How do you grip a protein surface where greasy side chains sit right beside charged ones? The target, a thioredoxin-like fold domain-containing protein from Pedobacter ginsenosidimutans, poses that problem with a mostly helical site that mixes methionine, alanines and aromatic rings with lysines and glutamate.

Target: MLSGCADHNQYMDELTYKQLTKIGHSDDILLVYYFDGDCSMCLAKVKAIEKYTSAAKSGLSPVFIAKTMNPQVMHFNLAQLNVKSAVYQERHNEFEKAIVFNKITKINPKRVVTEFNEAEIAQ

Starting binder, 94 residues long: SQEELRELRGALKFYQAVLEISKEFLEVLPSTKEEKMKRIRAMNISEERKEERLRQLRRHIRRQQRETRGDIKELKRINRDLRRAIREVEEELS

Computed backbone of the complex, before any changes:
Amino acid sequence: MLSGCADHNQYMDELTYKQLTKIGHSDDILLVYYFDGDCSMCLAKVKAIEKYTSAAKSGLSPVFIAKTMNPQVMHFNLAQLNVKSAVYQERHNEFEKAIVFNKITKINPKRVVTEFNEAEIAQ
Amino acid sequence: SQEELRELRGALKFYQAVLEISKEFLEVLPSTKEEKMKRIRAMNISEERKEERLRQLRRHIRRQQRETRGDIKELKRINRDLRRAIREVEEELS
């Protein structure tokens, strides 16, 4: 009884969603990028996402969550890339089960989770 | 379709930005190294500890350079593939 139309919605638990709205300073639609902070291409993607979401006025609020073994190095590299957005350092694997790693996740105010294509950021 | 073309063009625009950001990061690494070296040399620690930190910094910067060069190569391939896909869809629609 698998249907691609009707029962495919995934929902985020209320506690995790509230944490993300606090990190993003927004209760609108969130674009959550949960990424490897020790990956240079991932840091470049953070800057690209920041660039296009700040310019788009789309009602999409980016939320950046980093898993990193080297937080001081990551923050230095983010500064060198002129990333102005807050990047939350994950400390206790608190997002591993709720958010797909190295993907952009779209979450609306009703906590519906959808896949978001990186290509759609620049539209 | 026109929607497919729009999505491919968006992807190209995004990955072009990632490529340019990666190039800028690679370009600034020598300045980053020099700034960090100056800070290490100014620390109130032993010369032995300064030398250890300078060795660690040099290894780190070289690793970042290798990784970023690899990223640039991959991003150039991604952008090339996207441009080819766009041309194919444009030909189908013409």
């Amino acid at each position: 009884m698998l249907s691609g139309c009707a029962d495919h919605n995934q929902y985020m638990d209320e506690l995790t969603y509230k944490q993300l709205t606090k990190i993003g300073h927004s209760d609108d639609i969130l674009l959550v990028y949960y990424f490897d902070g020790d990956c240079s291409m991932c840091l470049a993607k953070v800057k690209a996402i920041e660039k296009y979401t700040s310019a788009a006025k789309s009602g999409l609020s980016p939320v950046f969550i980093a898993k990193t073994m080297n937080p001081q190095v990551m923050h230095f590299n983010l500064a060198q890339l002129n990333v102005k957005s807050a990047v939350y350092q994950e400390r206790h694997n608190e997002f591993e089960k709720a958010i797909v790693f190295n993907k952009i996740t779209k979450i609306n105010p009703k906590r519906v989770v959808t896949e978001f294509n990186e290509a759609e950021i620049a539209q | 379709s026109q929607e497919e073309l729009r999505e491919l063009r968006g992807a190209l625009k995004f990955y072009q930005a990632v490529l340019e950001i990666s190039k800028e990061f690679l370009e600034v690494l020598p300045s980053t190294k020099e700034e960090k070296m100056k800070r290490i040399r100014a620390m109130n620690i032993s010369e032995e500890r300064k030398e250890e930190r300078l060795r660690q910094l040099r290894r780190h910067i070289r690793r970042q350079q290798r990784e970023t060069r690899g990223d640039i190569k991959e991003l150039k391939r991604i952008n090339r593939d996207l441009r080819r896909a766009i041309r194919e869809v444009e030909e189908e629609l013409s």

Every structure and binding outcome here is a prediction from computer models, and none has been measured. The binder meets the target with two helices. Each round mutates the working design, the best binder so far.

Do F14Q and E74D help or hurt predicted binding? They hurt badly. The binder's Phe14 nestles among the target's Lys45, Ala48, Ile49, Tyr52, Glu118 and Ile121, while its Glu74 rests on the target's Met41. The variant has no reliable pose, but polar glutamine is plausibly a poor substitute for a ring in that largely oily pocket.

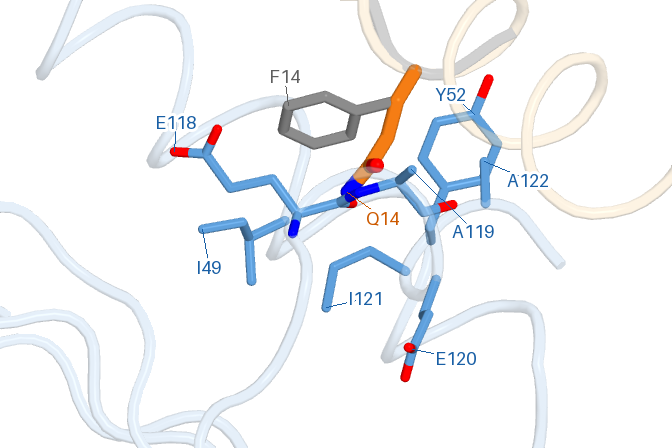
F14Q near the target's Ile49, Tyr52 and Ile121, overlaid on the earlier pose, with the old side chain gray, the new one orange and target residues blue. Throughout, dashed lines are the polar contacts of just the one model drawn; the discussion ignores those that don't recur across predictions.

Suppose we swap in F14I, Y15F and D71Q. Is that a predicted upgrade? No, a steep downgrade, without a dependable pose. Besides losing the ring at 14, the binder gives up the Tyr15 hydroxyl that can bond to the target's Glu118. It also replaces Asp71, which hydrogen-bonds to the target's Ser40 and Met41 backbone. Any of these could matter.

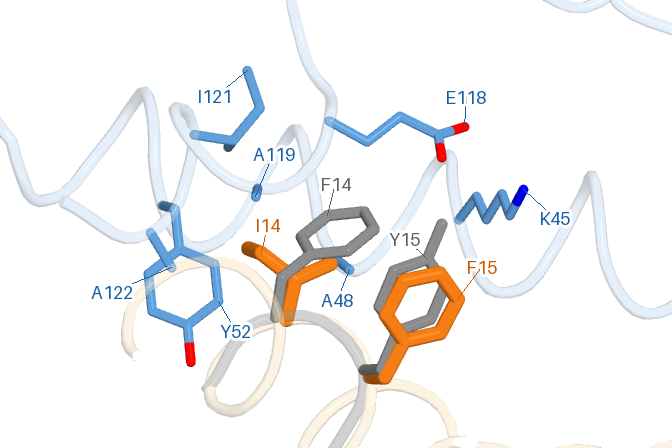
F14I and Y15F near the target's Lys45, Tyr52 and Glu118, overlaid on the earlier pose.

True or false: the V18Y, E67Q variant is predicted to bind less tightly. True, much less, and the model cannot place it confidently. The binder's Glu67 only grazes the target, but its Val18 fits against the target's Ala44 and Lys45, where tyrosine may be too bulky.

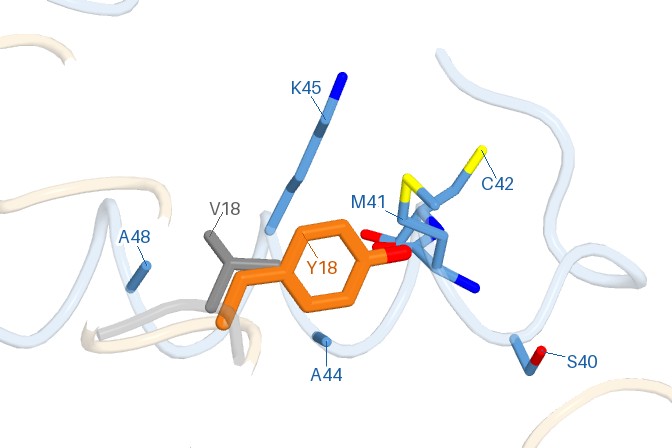
V18Y near the target's Ala44 and Lys45, overlaid on the earlier pose.

True or false: G10N with A11L would outperform the working design. False, predicted binding falls far short. The tiny original residues hardly reach the target, whereas Asn10 presses on its Ala119 and Ala122, and Leu11 on its Glu118 and Ala119. Small residues may be what lets the helix sit close.

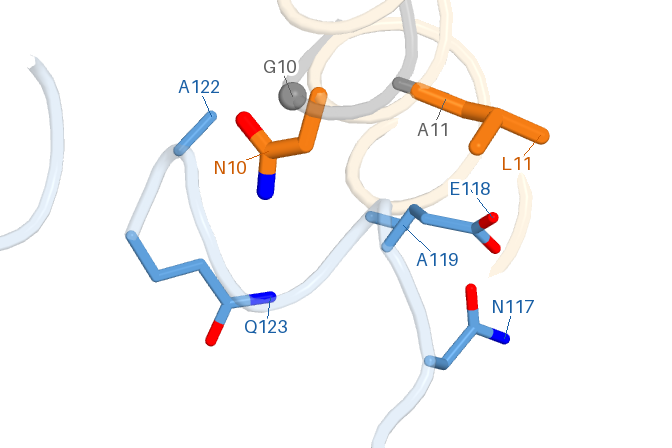
G10N and A11L beside the target's Glu118, Ala119 and Ala122.

Is predicted binding better, worse or the same with G10R and L75A? Far worse, with no trustworthy pose. Arginine could crowd the target near Ala119, while alanine is probably too short to replace the binder's Leu75 against the target's Met41.

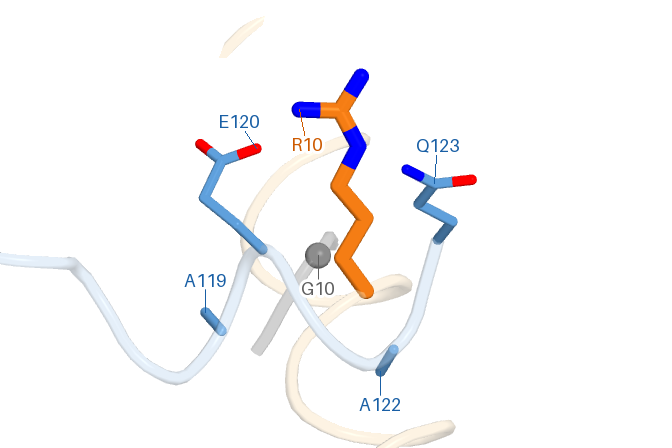
G10R near the target's Ala119, Ala122 and Gln123.

Gain, loss or no change from E3R and K36N? A predicted gain, and this becomes the working design. Position 3 makes no lasting contact either way. At 36, lysine lies against the target's Phe76, and the shorter, neutral asparagine meets its Val73. That shift doesn't clearly explain the improvement.

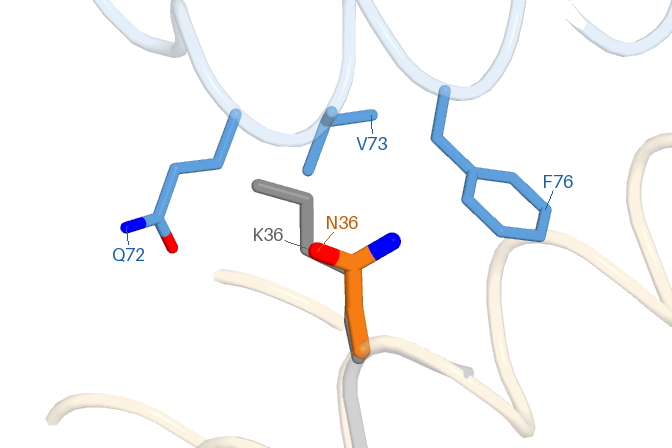
K36N near the target's Val73 and Phe76, with the old binder overlaid on the new pose.

Do K13A, L57F and L75W help or hurt? They hurt predicted binding severely. Ala13 keeps a backbone hydrogen bond to the target's Tyr52 but loses lysine's contact with its Ala122. Phe57, like the leucine before it, merely brushes the target's Val73. Trp75 still meets the target's Met41, though perhaps less comfortably than leucine.

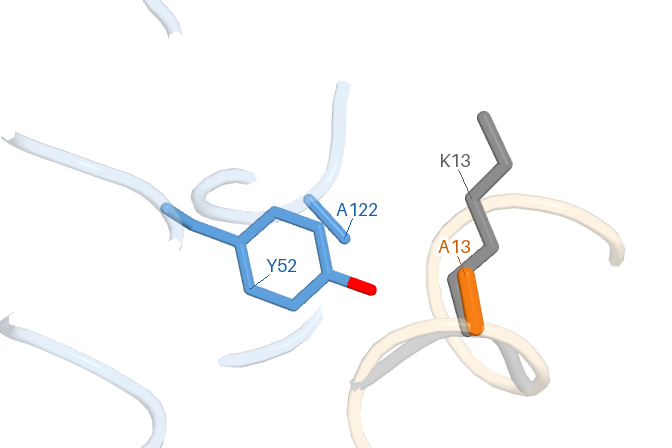
K13A beside the target's Tyr52 and Ala122.

Would swapping in E7Q, A11M and I21E be an upgrade? No, a large predicted downgrade that leaves the pose uncertain. The binder's Glu7 is peripheral, its Ala11 sits against the target's Ala119, and its Ile21 covers the target's Ala44, Lys47, Ala48 and Leu81. Burying a charge there is probably costly, and methionine at 11 may add crowding.

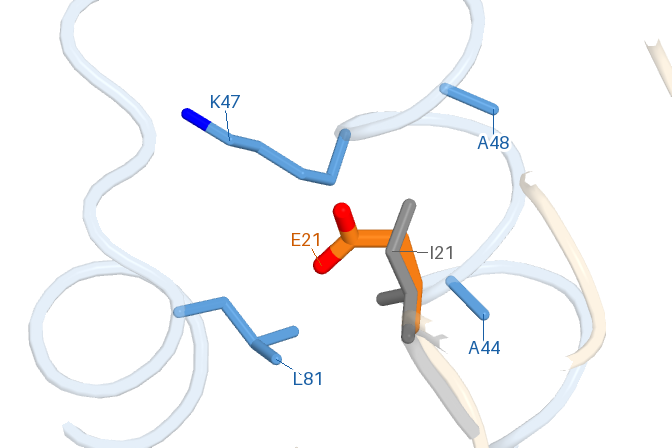
I21E near the target's Ala44, Lys47, Ala48 and Leu81.

True or false: the E7R, F14L variant binds less tightly in the model. True, by a wide margin. Position 7 stays at the fringe. Leu14 reaches the target's Glu118 and Ile121 but loses its Lys45, Ala48, Ile49 and Tyr52, suggesting that greasiness alone cannot fill this pocket. The binder's Ser31 gains a hydrogen bond to the target's Gln80, to little apparent benefit.

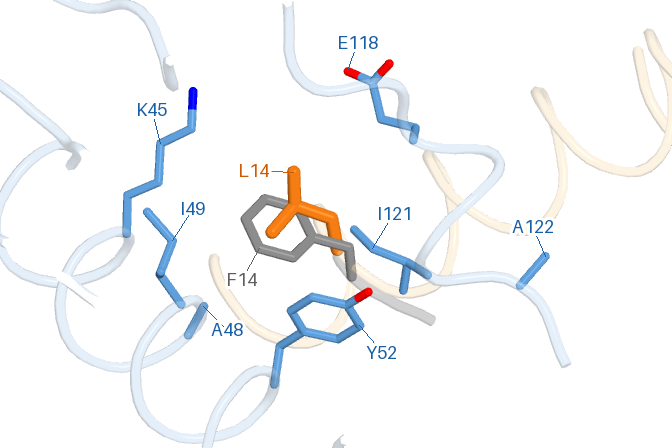
F14L among the target's Lys45, Ala48, Ile49, Tyr52, Glu118 and Ile121.

True or false: S22M, T32L and E35W would beat the working design. False, they are predicted to trail it badly. Met22 and Trp35 touch more of the target, around its Met41 and Phe76 respectively, but Leu32 forfeits threonine's hydrogen bond to its Asn77. Contacts elsewhere vanish too, including the bond from the binder's Asp71 to the target's Ser40, so the bulk may shift the binder.

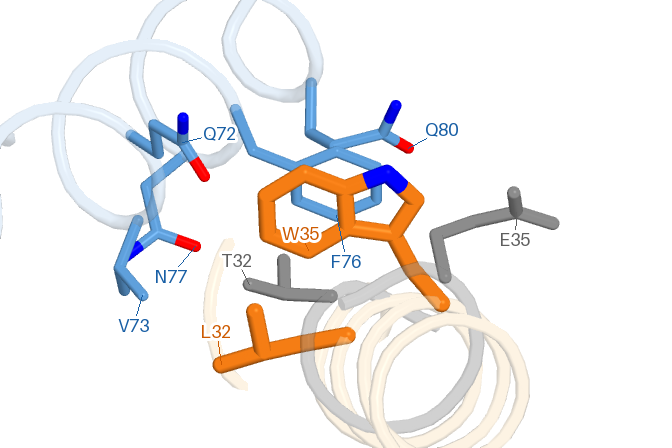
T32L and E35W near the target's Val73, Phe76 and Asn77.

Are E7N, H60L and E67M better, worse or the same for predicted binding? Better, and all three carry forward. Asn7 remains marginal. Histidine at 60 touches the target's Asp38, Asn70 and Val73, whereas leucine settles on its Val73 and Phe76, a natural hydrophobic match. Met67 packs against the target's Ser40 and removes a negative charge near its Asp38. The binder's Val18 and Gln64 also gain packing, and no single mutation can claim the credit.

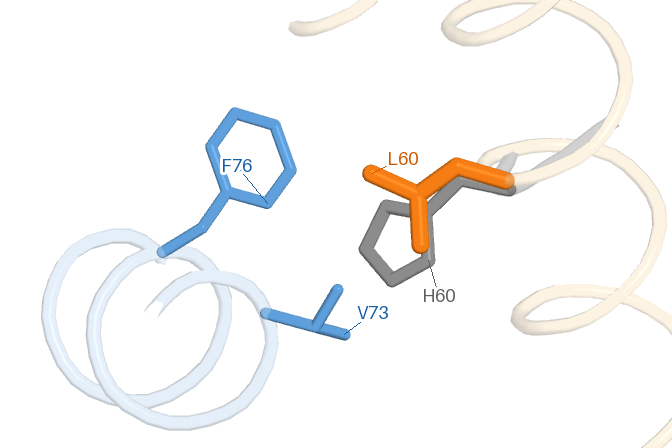
H60L beside the target's Val73 and Phe76, with the old binder overlaid on the new pose.

Gain, loss or no change from K13R and S94A? Essentially no predicted change, so the working design stays. Arg13 keeps lysine's hydrogen bond to the target's Ala122 backbone, although packing there and on its Tyr52 slips. Position 94 has no stable contact.

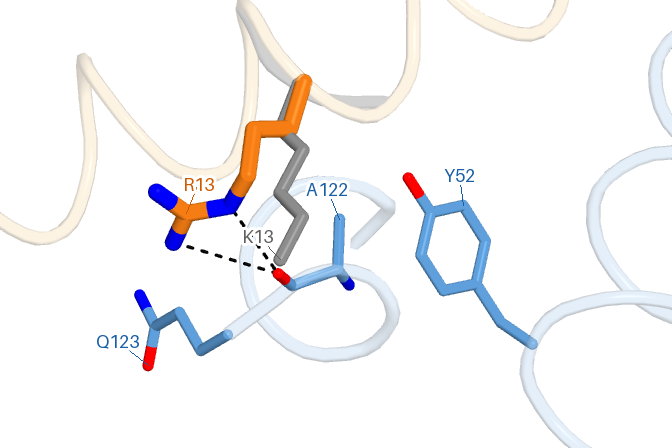
K13R near the target's Tyr52, Ala122 and Gln123.

Do K13R, A17L and R39A help or hurt predicted binding? Neither, so they are set aside. Arg13 again bonds to the target's Ala122 backbone, and position 39 stays off the interface. Leu17 extends alanine's contact with the target's Tyr52 to its Ala48 and Lys51, so there seems to be room here.

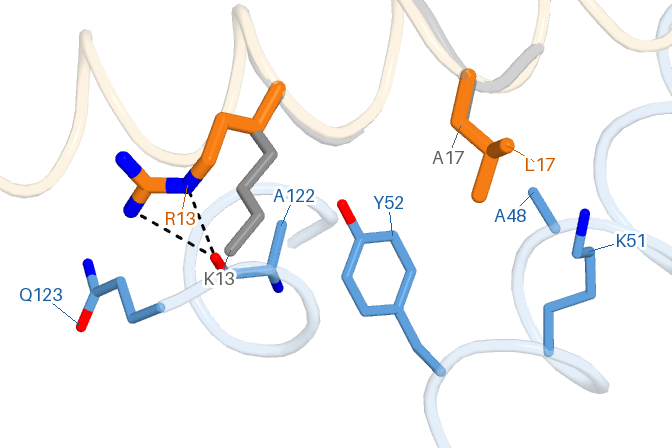
K13R and A17L near the target's Ala48, Lys51, Tyr52 and Ala122.

Suppose we try G10R and V18I. An upgrade? No, a major predicted downgrade. Ile18 keeps valine's partners, the target's Ala44 and Lys45, and Arg10 now leans on its Ala119. But the binder's Phe14 loses the target's Ala48 and Ile49, as though added bulk lifts the ring partway out.

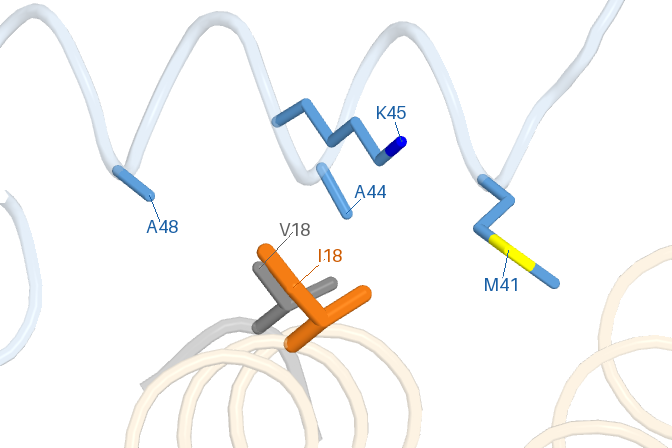
V18I near the target's Ala44, Lys45 and Ala48.

True or false: R3E, I21V and T32S weaken predicted binding. False, it is roughly equal, and the working design stands. Val21 still covers the target's Ala44 and Lys47, though not its Ala48. Ser32 leaves the target's Phe76 but keeps a hydrogen bond to its Gln80. Preserving each side chain's character may be enough, and undoing E3R, away from the interface, shows no obvious cost in this company.

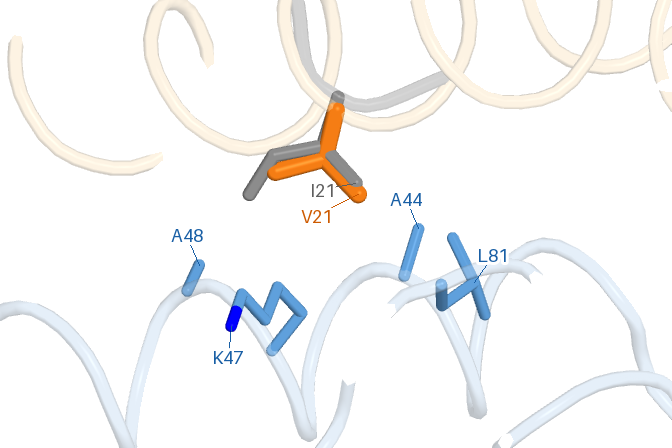
I21V beside the target's Ala44, Lys47 and Ala48.

True or false: G10S with Y15R would come out ahead. False, it is predicted to underperform. Ser10 adds hydrogen bonds to the target's backbone at Ala119 and Gln123, and Arg15 forms a salt bridge with its Glu118. Tyr15, however, both packs against and hydrogen-bonds to the target's Lys45 and Glu118, a double role that may be worth more.

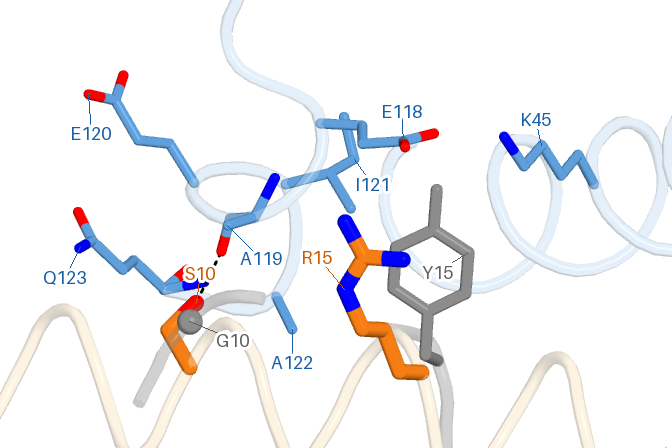
G10S and Y15R near the target's Lys45, Glu118, Ala119 and Gln123.

Is the K13R, F14L, Q64M variant better, worse or the same? Far worse, by prediction. Arg13, tolerated earlier, keeps its bond to the target's Ala122 backbone. Leu14 holds only the target's Glu118, and Met64 trades glutamine's hydrogen bond to the target's Asn77 for contact with its Phe76. The vacated pocket is the likeliest culprit.

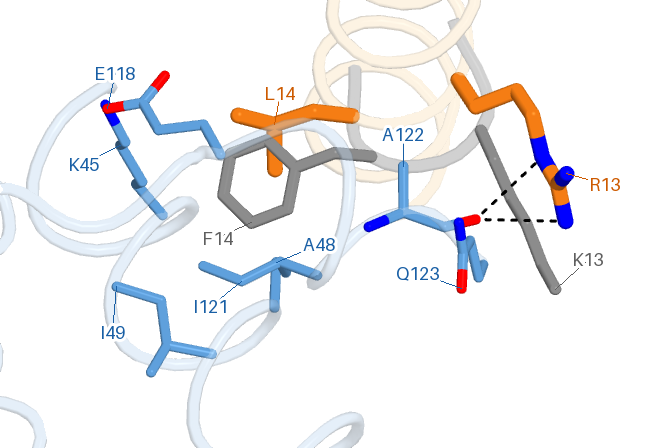
F14L and K13R near the target's Ile49, Glu118, Ile121 and Ala122.

Gain, loss or no change from F14Q, S22T and Q64S? A heavy predicted loss, with no convincing pose. The binder's Ser22 scarcely meets the target, but the ring at 14 is gone again, and serine at 64 is probably too short to reach the target's Asn77.

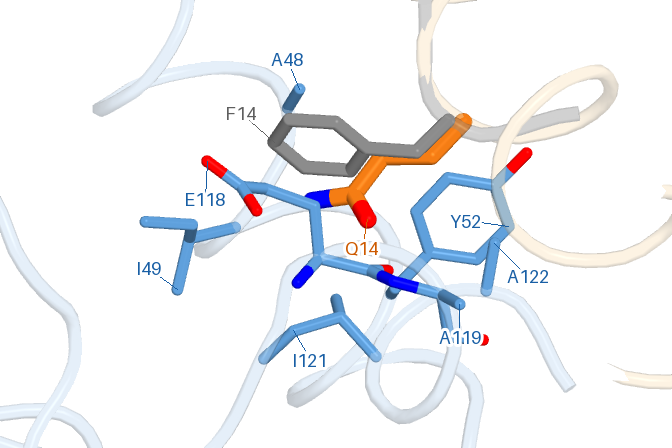
F14Q near the target's Ala48, Ile49, Tyr52 and Ile121, overlaid on the earlier pose.

The best design overall carries E3R, E7N, K36N, H60L and E67M. Its interface is confidently modelled, and it is predicted to bind far better than the starting binder.

Final binder: SQRELRNLRGALKFYQAVLEISKEFLEVLPSTKEENMKRIRAMNISEERKEERLRQLRRLIRRQQRMTRGDIKELKRINRDLRRAIREVEEELS

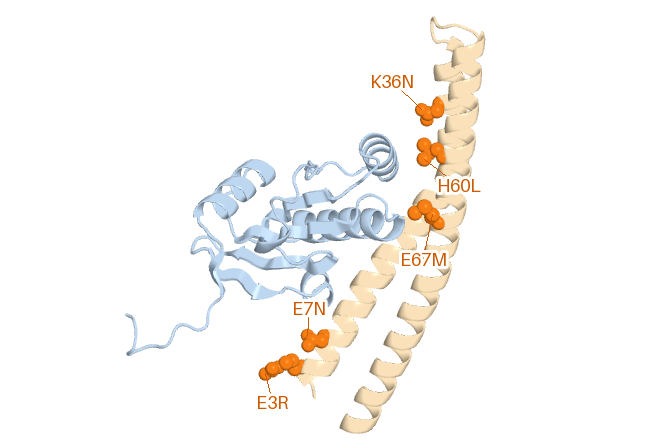
The final complex, with the target pale blue, the binder pale orange and side chains that differ from the start as orange spheres.

So what does this target want? Since mutations always came in groups, each preference is an inference. The predictions favor phenylalanine at binder position 14, in the pocket around the target's Ile49, Tyr52 and Ile121, as every variant replacing it fares far worse. Nearby, they favor Tyr15 bridging the target's Lys45 and Glu118, lysine or arginine at 13, tiny Gly10 and Ala11, and compact hydrophobic residues, valine at 18 and isoleucine or valine at 21.

Further along, they favor a small hydroxyl-bearing residue at 32, with Asn36 also part of the best design. On the second helix, they favor Leu60 against the target's Val73 and Phe76, Gln64 bonding to its Asn77, and Met67, Asp71 and Leu75 around its Ser40 and Met41. They argue against added bulk at 10, 11 and 18, a buried charge at 21, and trading hydrogen bonds for grease at 32 or 64.